The target was the enamine deaminase RidA from Alphaproteobacteria.

Target sequence: MTKRAIVPPEFRAAAEQLKMSPAIVSGDHVFLTGVTGSDAQGHMPGDPETQIRNAFEKIGLVLRAGGLTFRSVVEMTTYHVGLRDHFDLFDAIRLECFSEPYPAWTAVEVAGLRREGAIVEIRVIASNDPGG

Starting minibinder: RKMFEYLLDAKDPDDAREVVREAAEEALEEAGGALVTLIVGINNKPLGLSVDDAEKLAKEIVAEVEAKYPDVKRALVVFNNNR

Modelled complex:
């Protein structure tokens, strides 16, 4: 059994520095790293909506680098700082990205995330079958 | 702002530039004046570009799209080897 990394150019420096992969293809599934809402310059926006949209945009980029779409996502786990303050907003943006059948989803509140200022981190697993 | 995503095919590098511009115009029309984030995957299999050449072309396309279309706040372009 082998595994293969998906490393979009935008993630190459971070992947090398942190010694992790943006996504790993293993068999019929693709496992993405948890993604926060930092911008292209590596700064964490103060605005919750901007963080949430940035996180989904980055996930979309990684999926596209693998030839996949949001429809490929089978499971999503989301980690929130201040979940109750931002959940309705997160839920609305999530529904802009996904359609039926929706991925399995777990959302939890955490005391903090590794990235300073992050209010959300999103981890997805995708099917490596482009629709079968 | 609104996010628009595409998986596109192109027959050569010049066509890749054209199909991304067409996607940008379609996204802007649908956005109705809202700012756009454009996320594009381009199938590299017909193009056969090396990793380095694909990366260079992707950066050129992003620069061209963002320069031509001010309402595209951000373009994200990657090549992939679909089947």
């Amino acid at each position: 059994m082998t595994k293969r990394a998906i490393v979009p150019p935008e993630f190459r420096a971070a992947a090398e520095q942190l010694k992790m992969s943006p996504a790993i293809v293993s068999g019929d599934h693709v496992f993405l790293t948890g993604v926060t809402g930092s911008d292209a310059q590596g700064h964490m926006p103060g605005d919750p909506e901007t963080q949430i949209r940035n996180a989904f945009e980055k996930i979309g980029l990684v999926l596209r680098a693998g030839g996949l779409t949001f429809r490929s996502v089978v499971e999503m786990t989301t980690y929130h700082v201040g979940l109750r303050d931002h959940f309705d907003l997160f839920d609305a943006i999530r529904l802009e990205c996904f359609s039926e059948p929706y991925p399995a989803w777990t959302a939890v509140e955490v005391a903090g995330l590794r990235r300073e200022g992050a209010i959300v981190e999103i981890r997805v697993i995708a099917s490596n079958d482009p629709g079968g | 702002r609104k996010m628009f995503e595409y998986l596109l095919d192109a027959k050569d590098p010049d066509d890749a530039r054209e199909v991304v511009r067409e996607a940008a115009e379609e996204a802007l029309e649908e956005a109705g004046g809202a700012l756009v984030t454009l996320i594009v995957g381009i199938n590299n299999k017909p193009l056969g570009l090396s990793v380095d050449d694909a990366e260079k072309l992707a950066k050129e396309i992003v620069a061209e799209v963002e320069a031509k279309y001010p309402d595209v706040k951000r373009a994200l372009v990657v090549f992939n080897n679909n089947r």

All structures and effects on binding described here were computed, and none was tested experimentally.

The first candidate carried N80D, on the binder's third strand, where Asn80 hydrogen-bonded to the backbone of target Arg64 and rested against Ala65 and Gly67. Predicted binding dropped, so the starting design remained the running best. The variant could not be placed reliably on the target. Aspartate lacks asparagine's hydrogen-bond donor, which may have cost it the backbone contact.

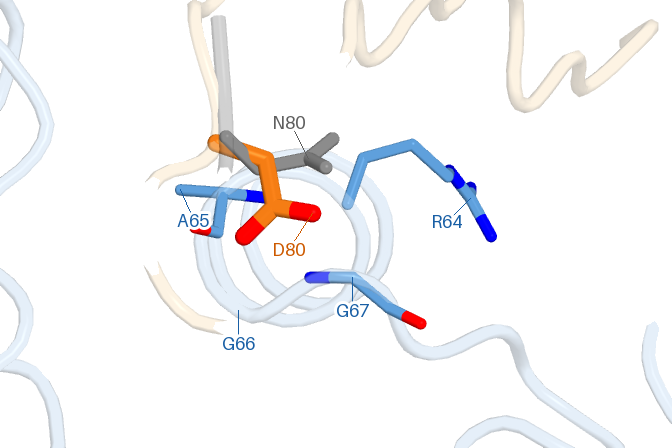
N80D beside target Arg64, Ala65 and Gly67, with the old side chain gray, the new one orange and target residues blue. Dashes in these pictures mark polar contacts in a single prediction; only those that persist from model to model count as bonds in the text.

L76D replaced a third-strand leucine that lay against target Leu61. It likely made the binder looser than the running best. No dependable bound structure emerged, but a short, charged side chain was probably a poor partner for Leu61.

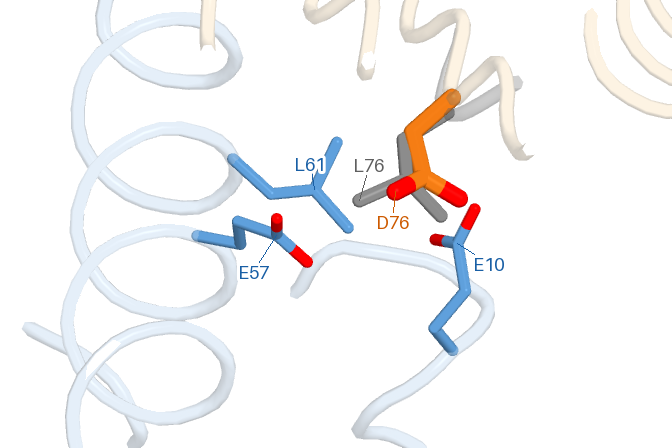
L76D near target Glu10, Glu57 and Leu61.

L7T shortened a first-strand residue that touched target Arg64, Gly67, Leu68 and Thr69. Modeled binding was about equivalent, and the edit was not kept. Thr7 traded that packing for a hydrogen bond to Arg64, while binder Asn82 picked up target Gly66, so gains and losses may have canceled.

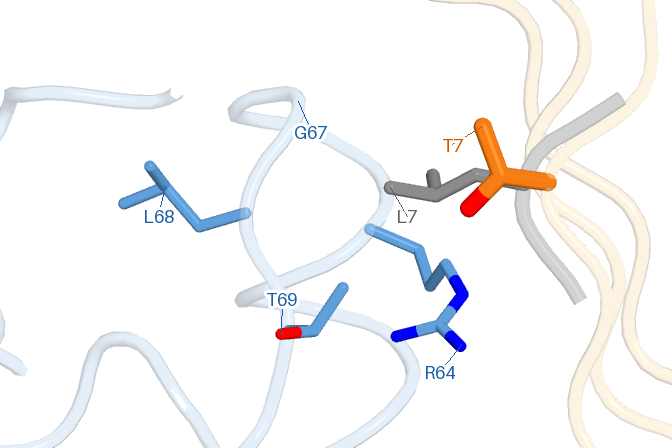
L7T with target Arg64, Gly67, Leu68 and Thr69.

E5Y and V78Y came together. First-strand Glu5 had touched target Phe70 and formed a salt bridge with Arg64, while third-strand Val78 sat against target Leu61, Arg64 and Ala65. Predicted binding fell sharply, and the binder's placement became uncertain. Losing the charge pair, crowding the target helix with a large ring, or both could have been responsible.

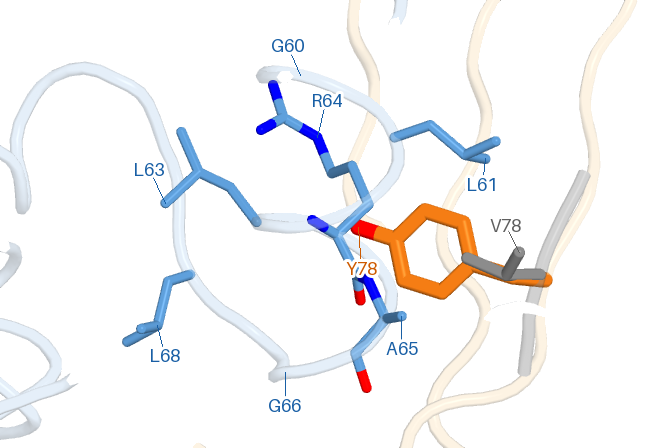
V78Y overlaid on the earlier design's pose, near target Leu61, Arg64 and Ala65.

V78D changed that same valine alone. It likely made the binder much looser than the running best. There was no trustworthy complex to inspect, but burying a carboxylate against target Leu61 and Ala65 would be expected to carry a high desolvation cost.

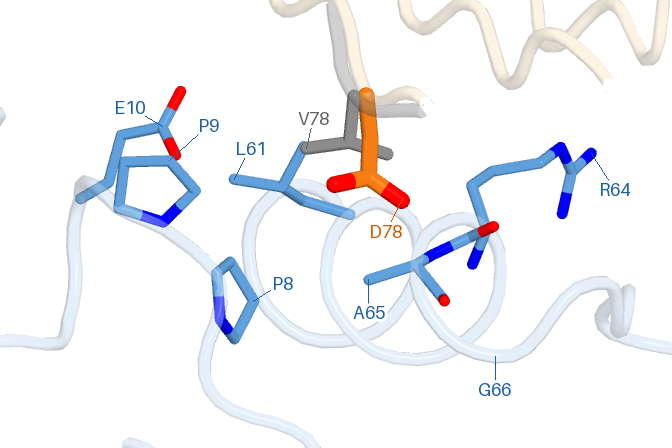
V78D overlaid on the earlier design's pose, with target Leu61, Arg64 and Ala65.

L76T returned to the binder leucine facing target Leu61. It produced looser computed binding, with no well-defined bound arrangement. Threonine is shorter and more polar than leucine, and perhaps could not reach across to Leu61.

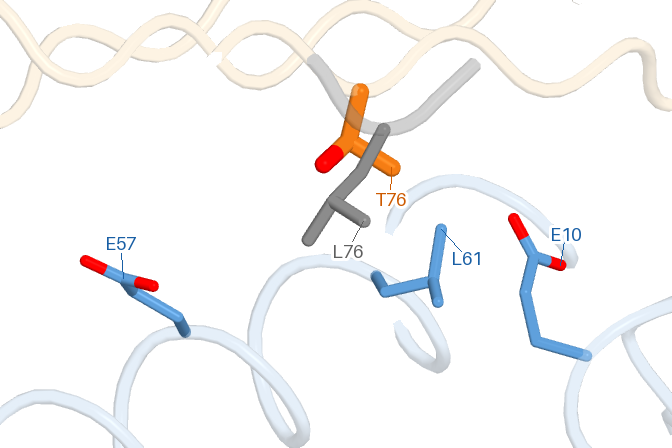
L76T near target Glu10, Glu57 and Leu61.

The next candidate combined M3F and E55R. First-strand Met3 had contacted target Glu57 and Phe70, while Glu55, on the binder's second helix, touched target Pro9 and paired with Arg12. Predicted binding dropped steeply, leaving the contacts unresolved. Arg55 may have repelled Arg12, or the rigid phenylalanine may have fitted poorly where methionine could bend.

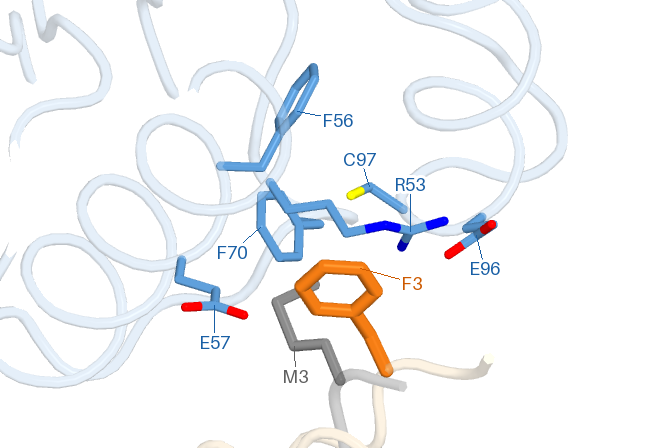
M3F among target Arg53, Phe56, Glu57 and Phe70.

V40I enlarged a second-strand residue that only grazed target Arg64. The binder was likely neither tighter nor looser, and the running best stood. Ile40 stayed just as marginal, which may explain why the extra methyl mattered little. Binder Arg83 gained a contact with target Pro130, to no evident benefit.

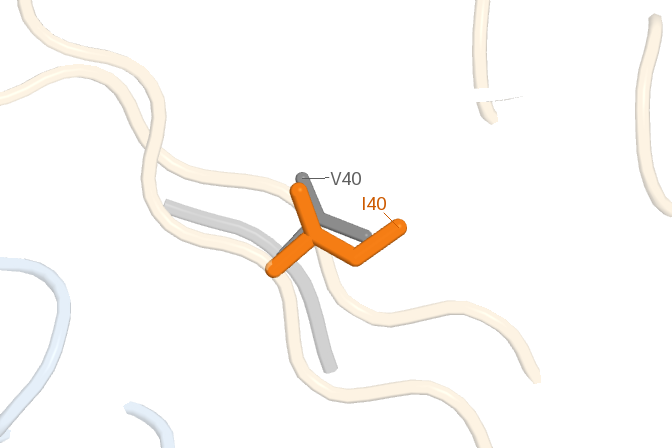
V40I, with no target residue near enough to draw.

R1V was paired with N80T. Arg1, in the binder's opening loop, had hydrogen-bonded to target Asn54 and formed a salt bridge with Glu57, while Asn80 held the backbone of target Arg64. The pair produced looser modeled binding and no convincing complex. Valine could supply neither polar contact, and threonine may have been too short to replace asparagine, but the two effects could not be separated.

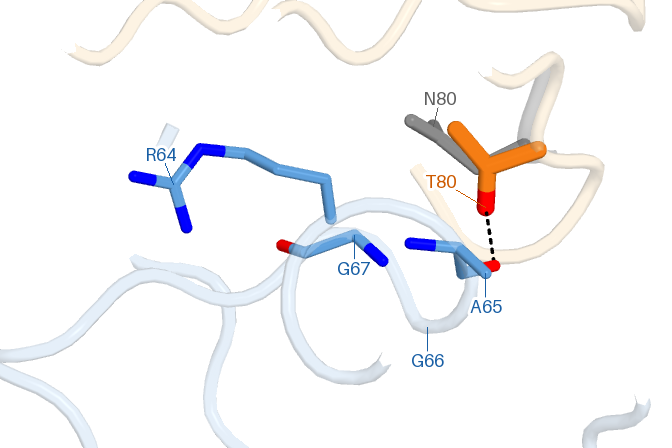
N80T beside target Arg64, Ala65 and Gly67.

L76K put lysine in place of the third-strand leucine opposite target Leu61. Predicted binding held steady, and the edit was not carried forward. Lys76 still lay against Leu61 and added a salt bridge to target Glu10, while binder Arg74 gained a hydrogen bond to target Asn54. Lysine's long hydrocarbon stem probably stood in for leucine in a way that aspartate and threonine could not.

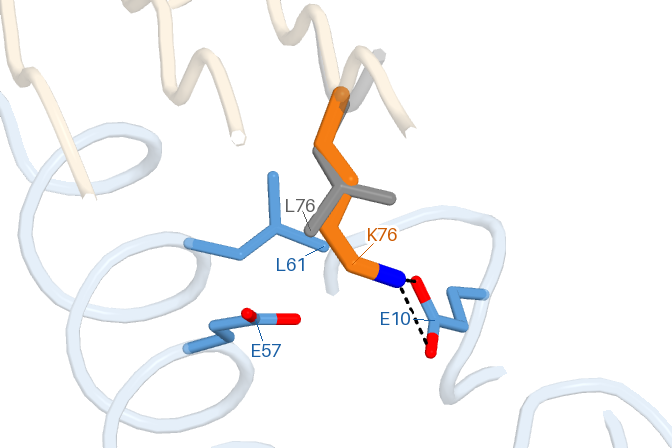
L76K with target Glu10, Glu57 and Leu61.

V51Y changed a valine on the second helix that had no consistent contact with the target. It likely made the binder much tighter, and this candidate became the running best. Tyr51 hydrogen-bonded to the backbone of target Val7 and settled against Pro9 and Arg12. Elsewhere, binder Asn82 gained packing and a backbone hydrogen bond at target Gly66, and binder Met3 lost touch with target Glu57. Tyrosine plausibly spanned a gap that valine could not, offering a flat ring to proline and arginine and a hydroxyl to the backbone.

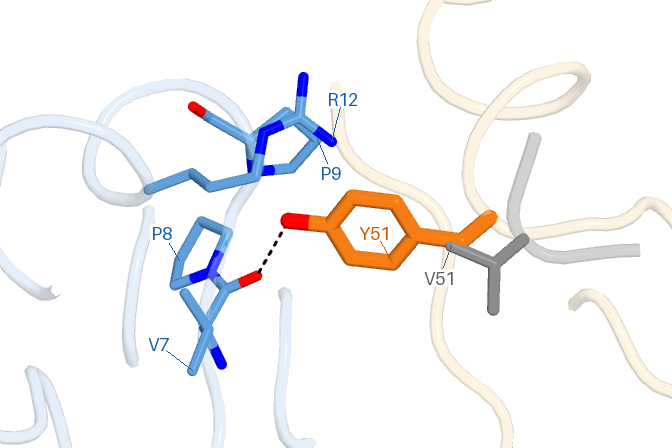
V51Y beside target Val7, Pro8, Pro9 and Arg12.

G41N and E55L were then made on the Tyr51 design. Second-strand Gly41 had only brushed target Arg64, whereas Glu55 engaged target Pro9 and Arg12. The edits produced far looser predicted binding, with no reliable placement. Leucine could not form the salt bridge, and a side chain at position 41 may have strained the binder's fold, so either edit could have contributed.

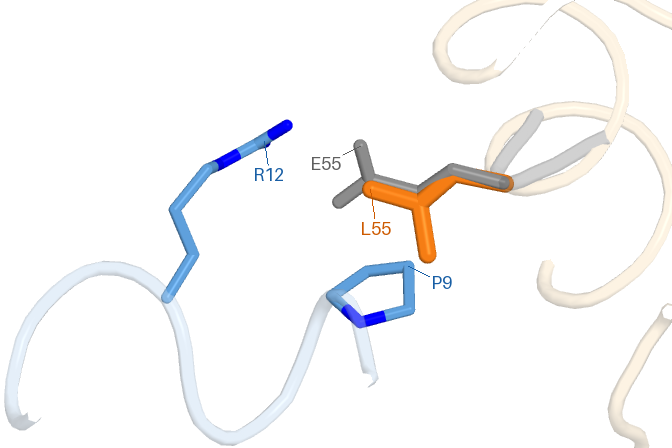
E55L overlaid on the earlier design's pose, near target Pro9 and Arg12.

R1L replaced the binder's loop arginine, which now paired with target Glu57 but also sat near the positive target Arg53. Computed binding barely moved, so Arg1 stayed. Leu1 made only glancing contact with target Arg53 and Glu96. Removing an attraction and a repulsion together may have left the balance unchanged.

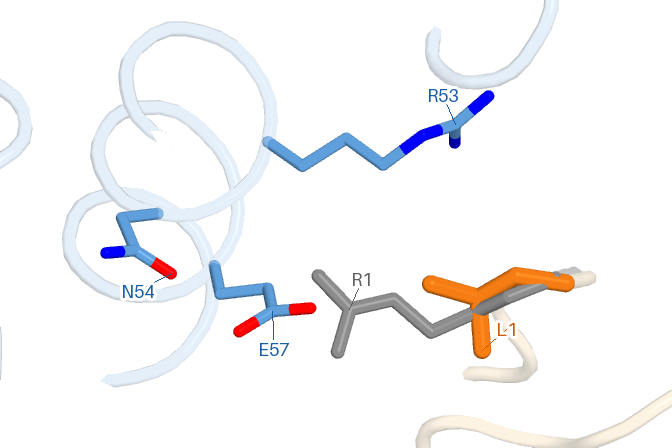
R1L near target Arg53, Asn54 and Glu57.

E55D and R74K each preserved a charge. Glu55 had contacted target Pro9 and Arg12, and third-strand Arg74 had formed a salt bridge with target Glu57. Together they likely made a tighter binder, and both entered the running best. Asp55 kept Pro9 but showed no salt bridge in this model. Lys74 retained the bridge to Glu57, also packed against it, and hydrogen-bonded to target Asn54. That closer fit may have helped, although neither edit was tested alone.

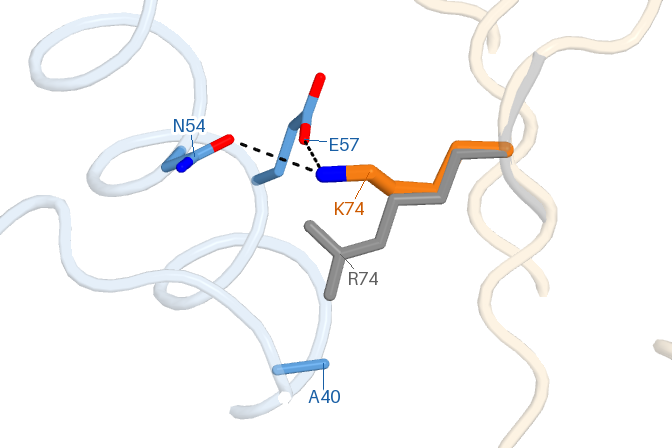
R74K with target Ala40, Asn54 and Glu57.

Y51E and K68E both fell on the second helix. Tyr51 had engaged target Val7, Pro9 and Arg12, while Lys68 had no lasting contact. The pair produced much looser modeled binding. Glu51 formed a salt bridge with Arg12, but the ring packing and backbone hydrogen bond disappeared, as did binder Asp52's own bridge to Arg12. Glu68 stayed out of the interface, and binder Met3 regained target Glu57. Losing the tyrosine seemed the likelier cause, though K68E could not be excluded.

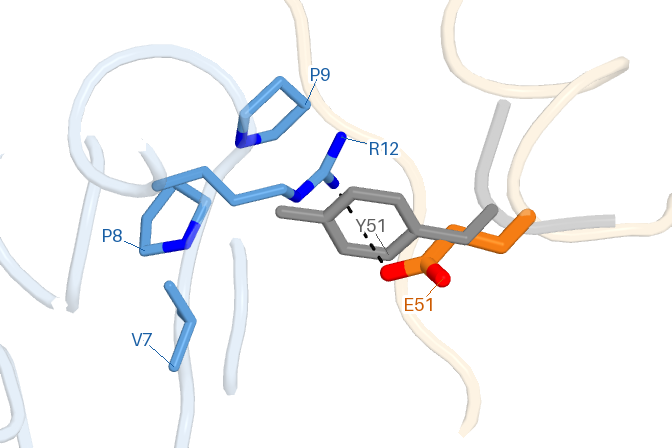
Y51E beside target Val7, Pro9 and Arg12.

A63K altered another second-helix position without a regular partner on the target. Predicted binding stayed level, and the edit was left behind. Lys63 found no partner either, which probably explained the indifference.

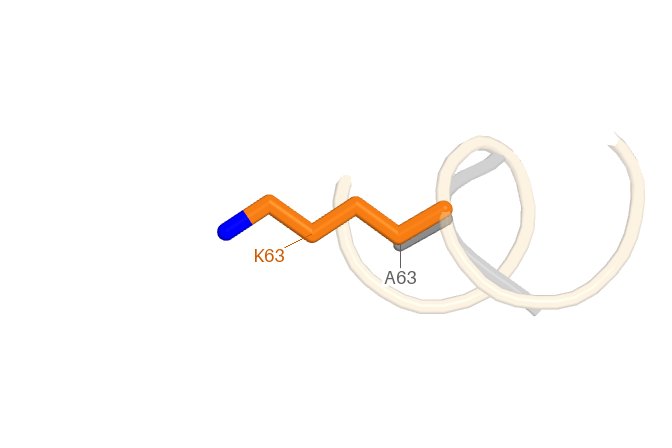
A63K, with no target residue within drawing range.

E5Q neutralized the first-strand glutamate that paired with target Arg64 and touched Phe70. It likely left the binder neither tighter nor looser, so Glu5 remained. Gln5 lay against both residues and hydrogen-bonded to Arg64, while binder Met3 shifted from target Phe70 to Glu57. A neutral polar group of similar shape apparently sufficed, suggesting that charge loss alone did not explain the earlier E5Y and V78Y result.

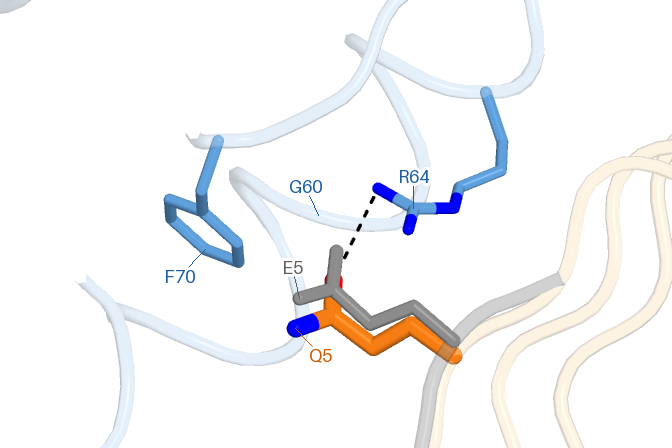
E5Q with target Gly60, Arg64 and Phe70.

L7Q replaced the first-strand leucine, which at this point touched target Arg64, Gly67 and Thr69. It produced tighter predicted binding and joined the running best. Gln7 exchanged that packing for a hydrogen bond to Arg64, and binder Ile39 moved from target Glu57 to Arg64. Meanwhile, Arg64 lost its packing with binder Glu5 and its hydrogen bond to the backbone of binder Tyr6. Glutamine's reach may have allowed better geometry, but the contacts did not fully explain the gain, since threonine had also bonded to Arg64 in an earlier background without benefit.

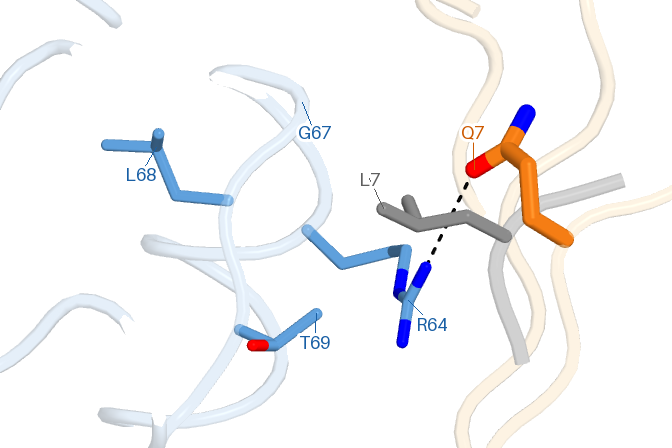
L7Q near target Arg64, Gly67 and Thr69.

V77R changed a third-strand valine that only skimmed target Glu10 and Leu61. Modeled binding dropped heavily, and no credible bound position was found. Strand side chains alternate sides, so with binder Leu76 and Val78 facing the target, Val77 probably pointed into the binder's core, where arginine would be hard to accommodate.

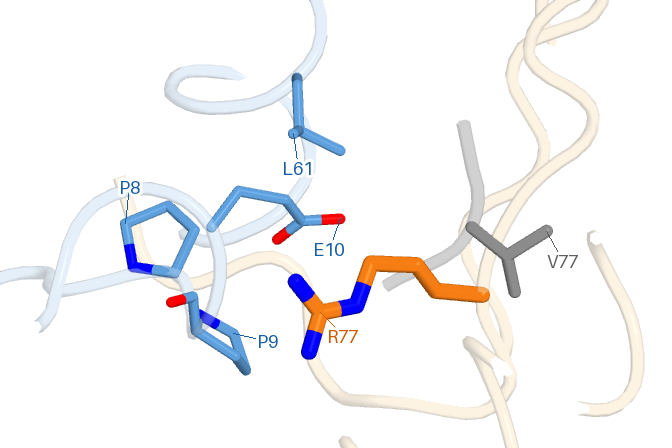
V77R overlaid on the earlier design's pose, near target Glu10 and Leu61.

The best design overall was the L7Q candidate, which also carried V51Y, E55D and R74K. It was predicted to bind far more tightly than the start, with a confidently modeled interface.

Final sequence: RKMFEYQLDAKDPDDAREVVREAAEEALEEAGGALVTLIVGINNKPLGLSYDDADKLAKEIVAEVEAKYPDVKKALVVFNNNR

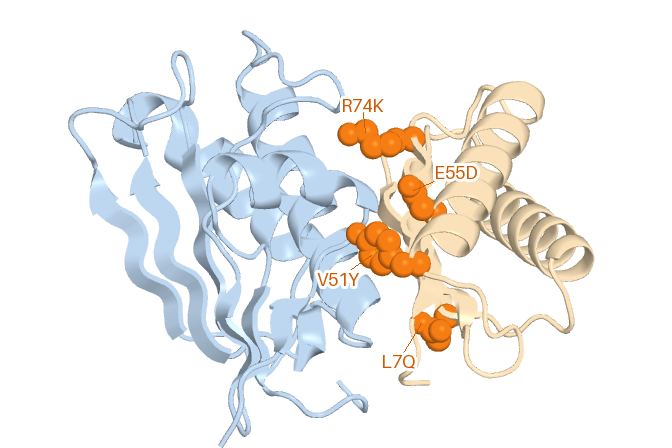
The final complex, with the target pale blue, the binder pale orange and side chains that differ from the start as orange spheres.

Taken together, the predictions favored a binder that covered two patches on RidA. At target Val7, Pro9 and Arg12, they favored tyrosine at binder position 51, the source of the only large gain, with its ring packing and its hydrogen bond to the backbone. Acidic residues at 52 and 55 complemented it, and both Asp52 and Asp55 formed salt bridges with Arg12 in the final model.

Along the target helix from Arg53 to Ala65, they favored a sheet with a nonpolar center and polar edges. In the binder, that meant Ile39, a compact Val78, and enough hydrocarbon at 76 to reach target Leu61, whether from leucine or lysine. On one edge, binder Thr37 and Lys74 met target Glu57. On the other, target Arg64 was served by glutamine at 7, glutamate or glutamine at 5, and asparagine at 80.

The predictions argued against short polar residues at binder position 76, aspartate at 78 or 80, and arginine at the probably inward-facing 77. Giving up Tyr51, removing the acid at 55 and putting a bulky ring at 78 also looked unfavorable, though each of those was tried only alongside another edit.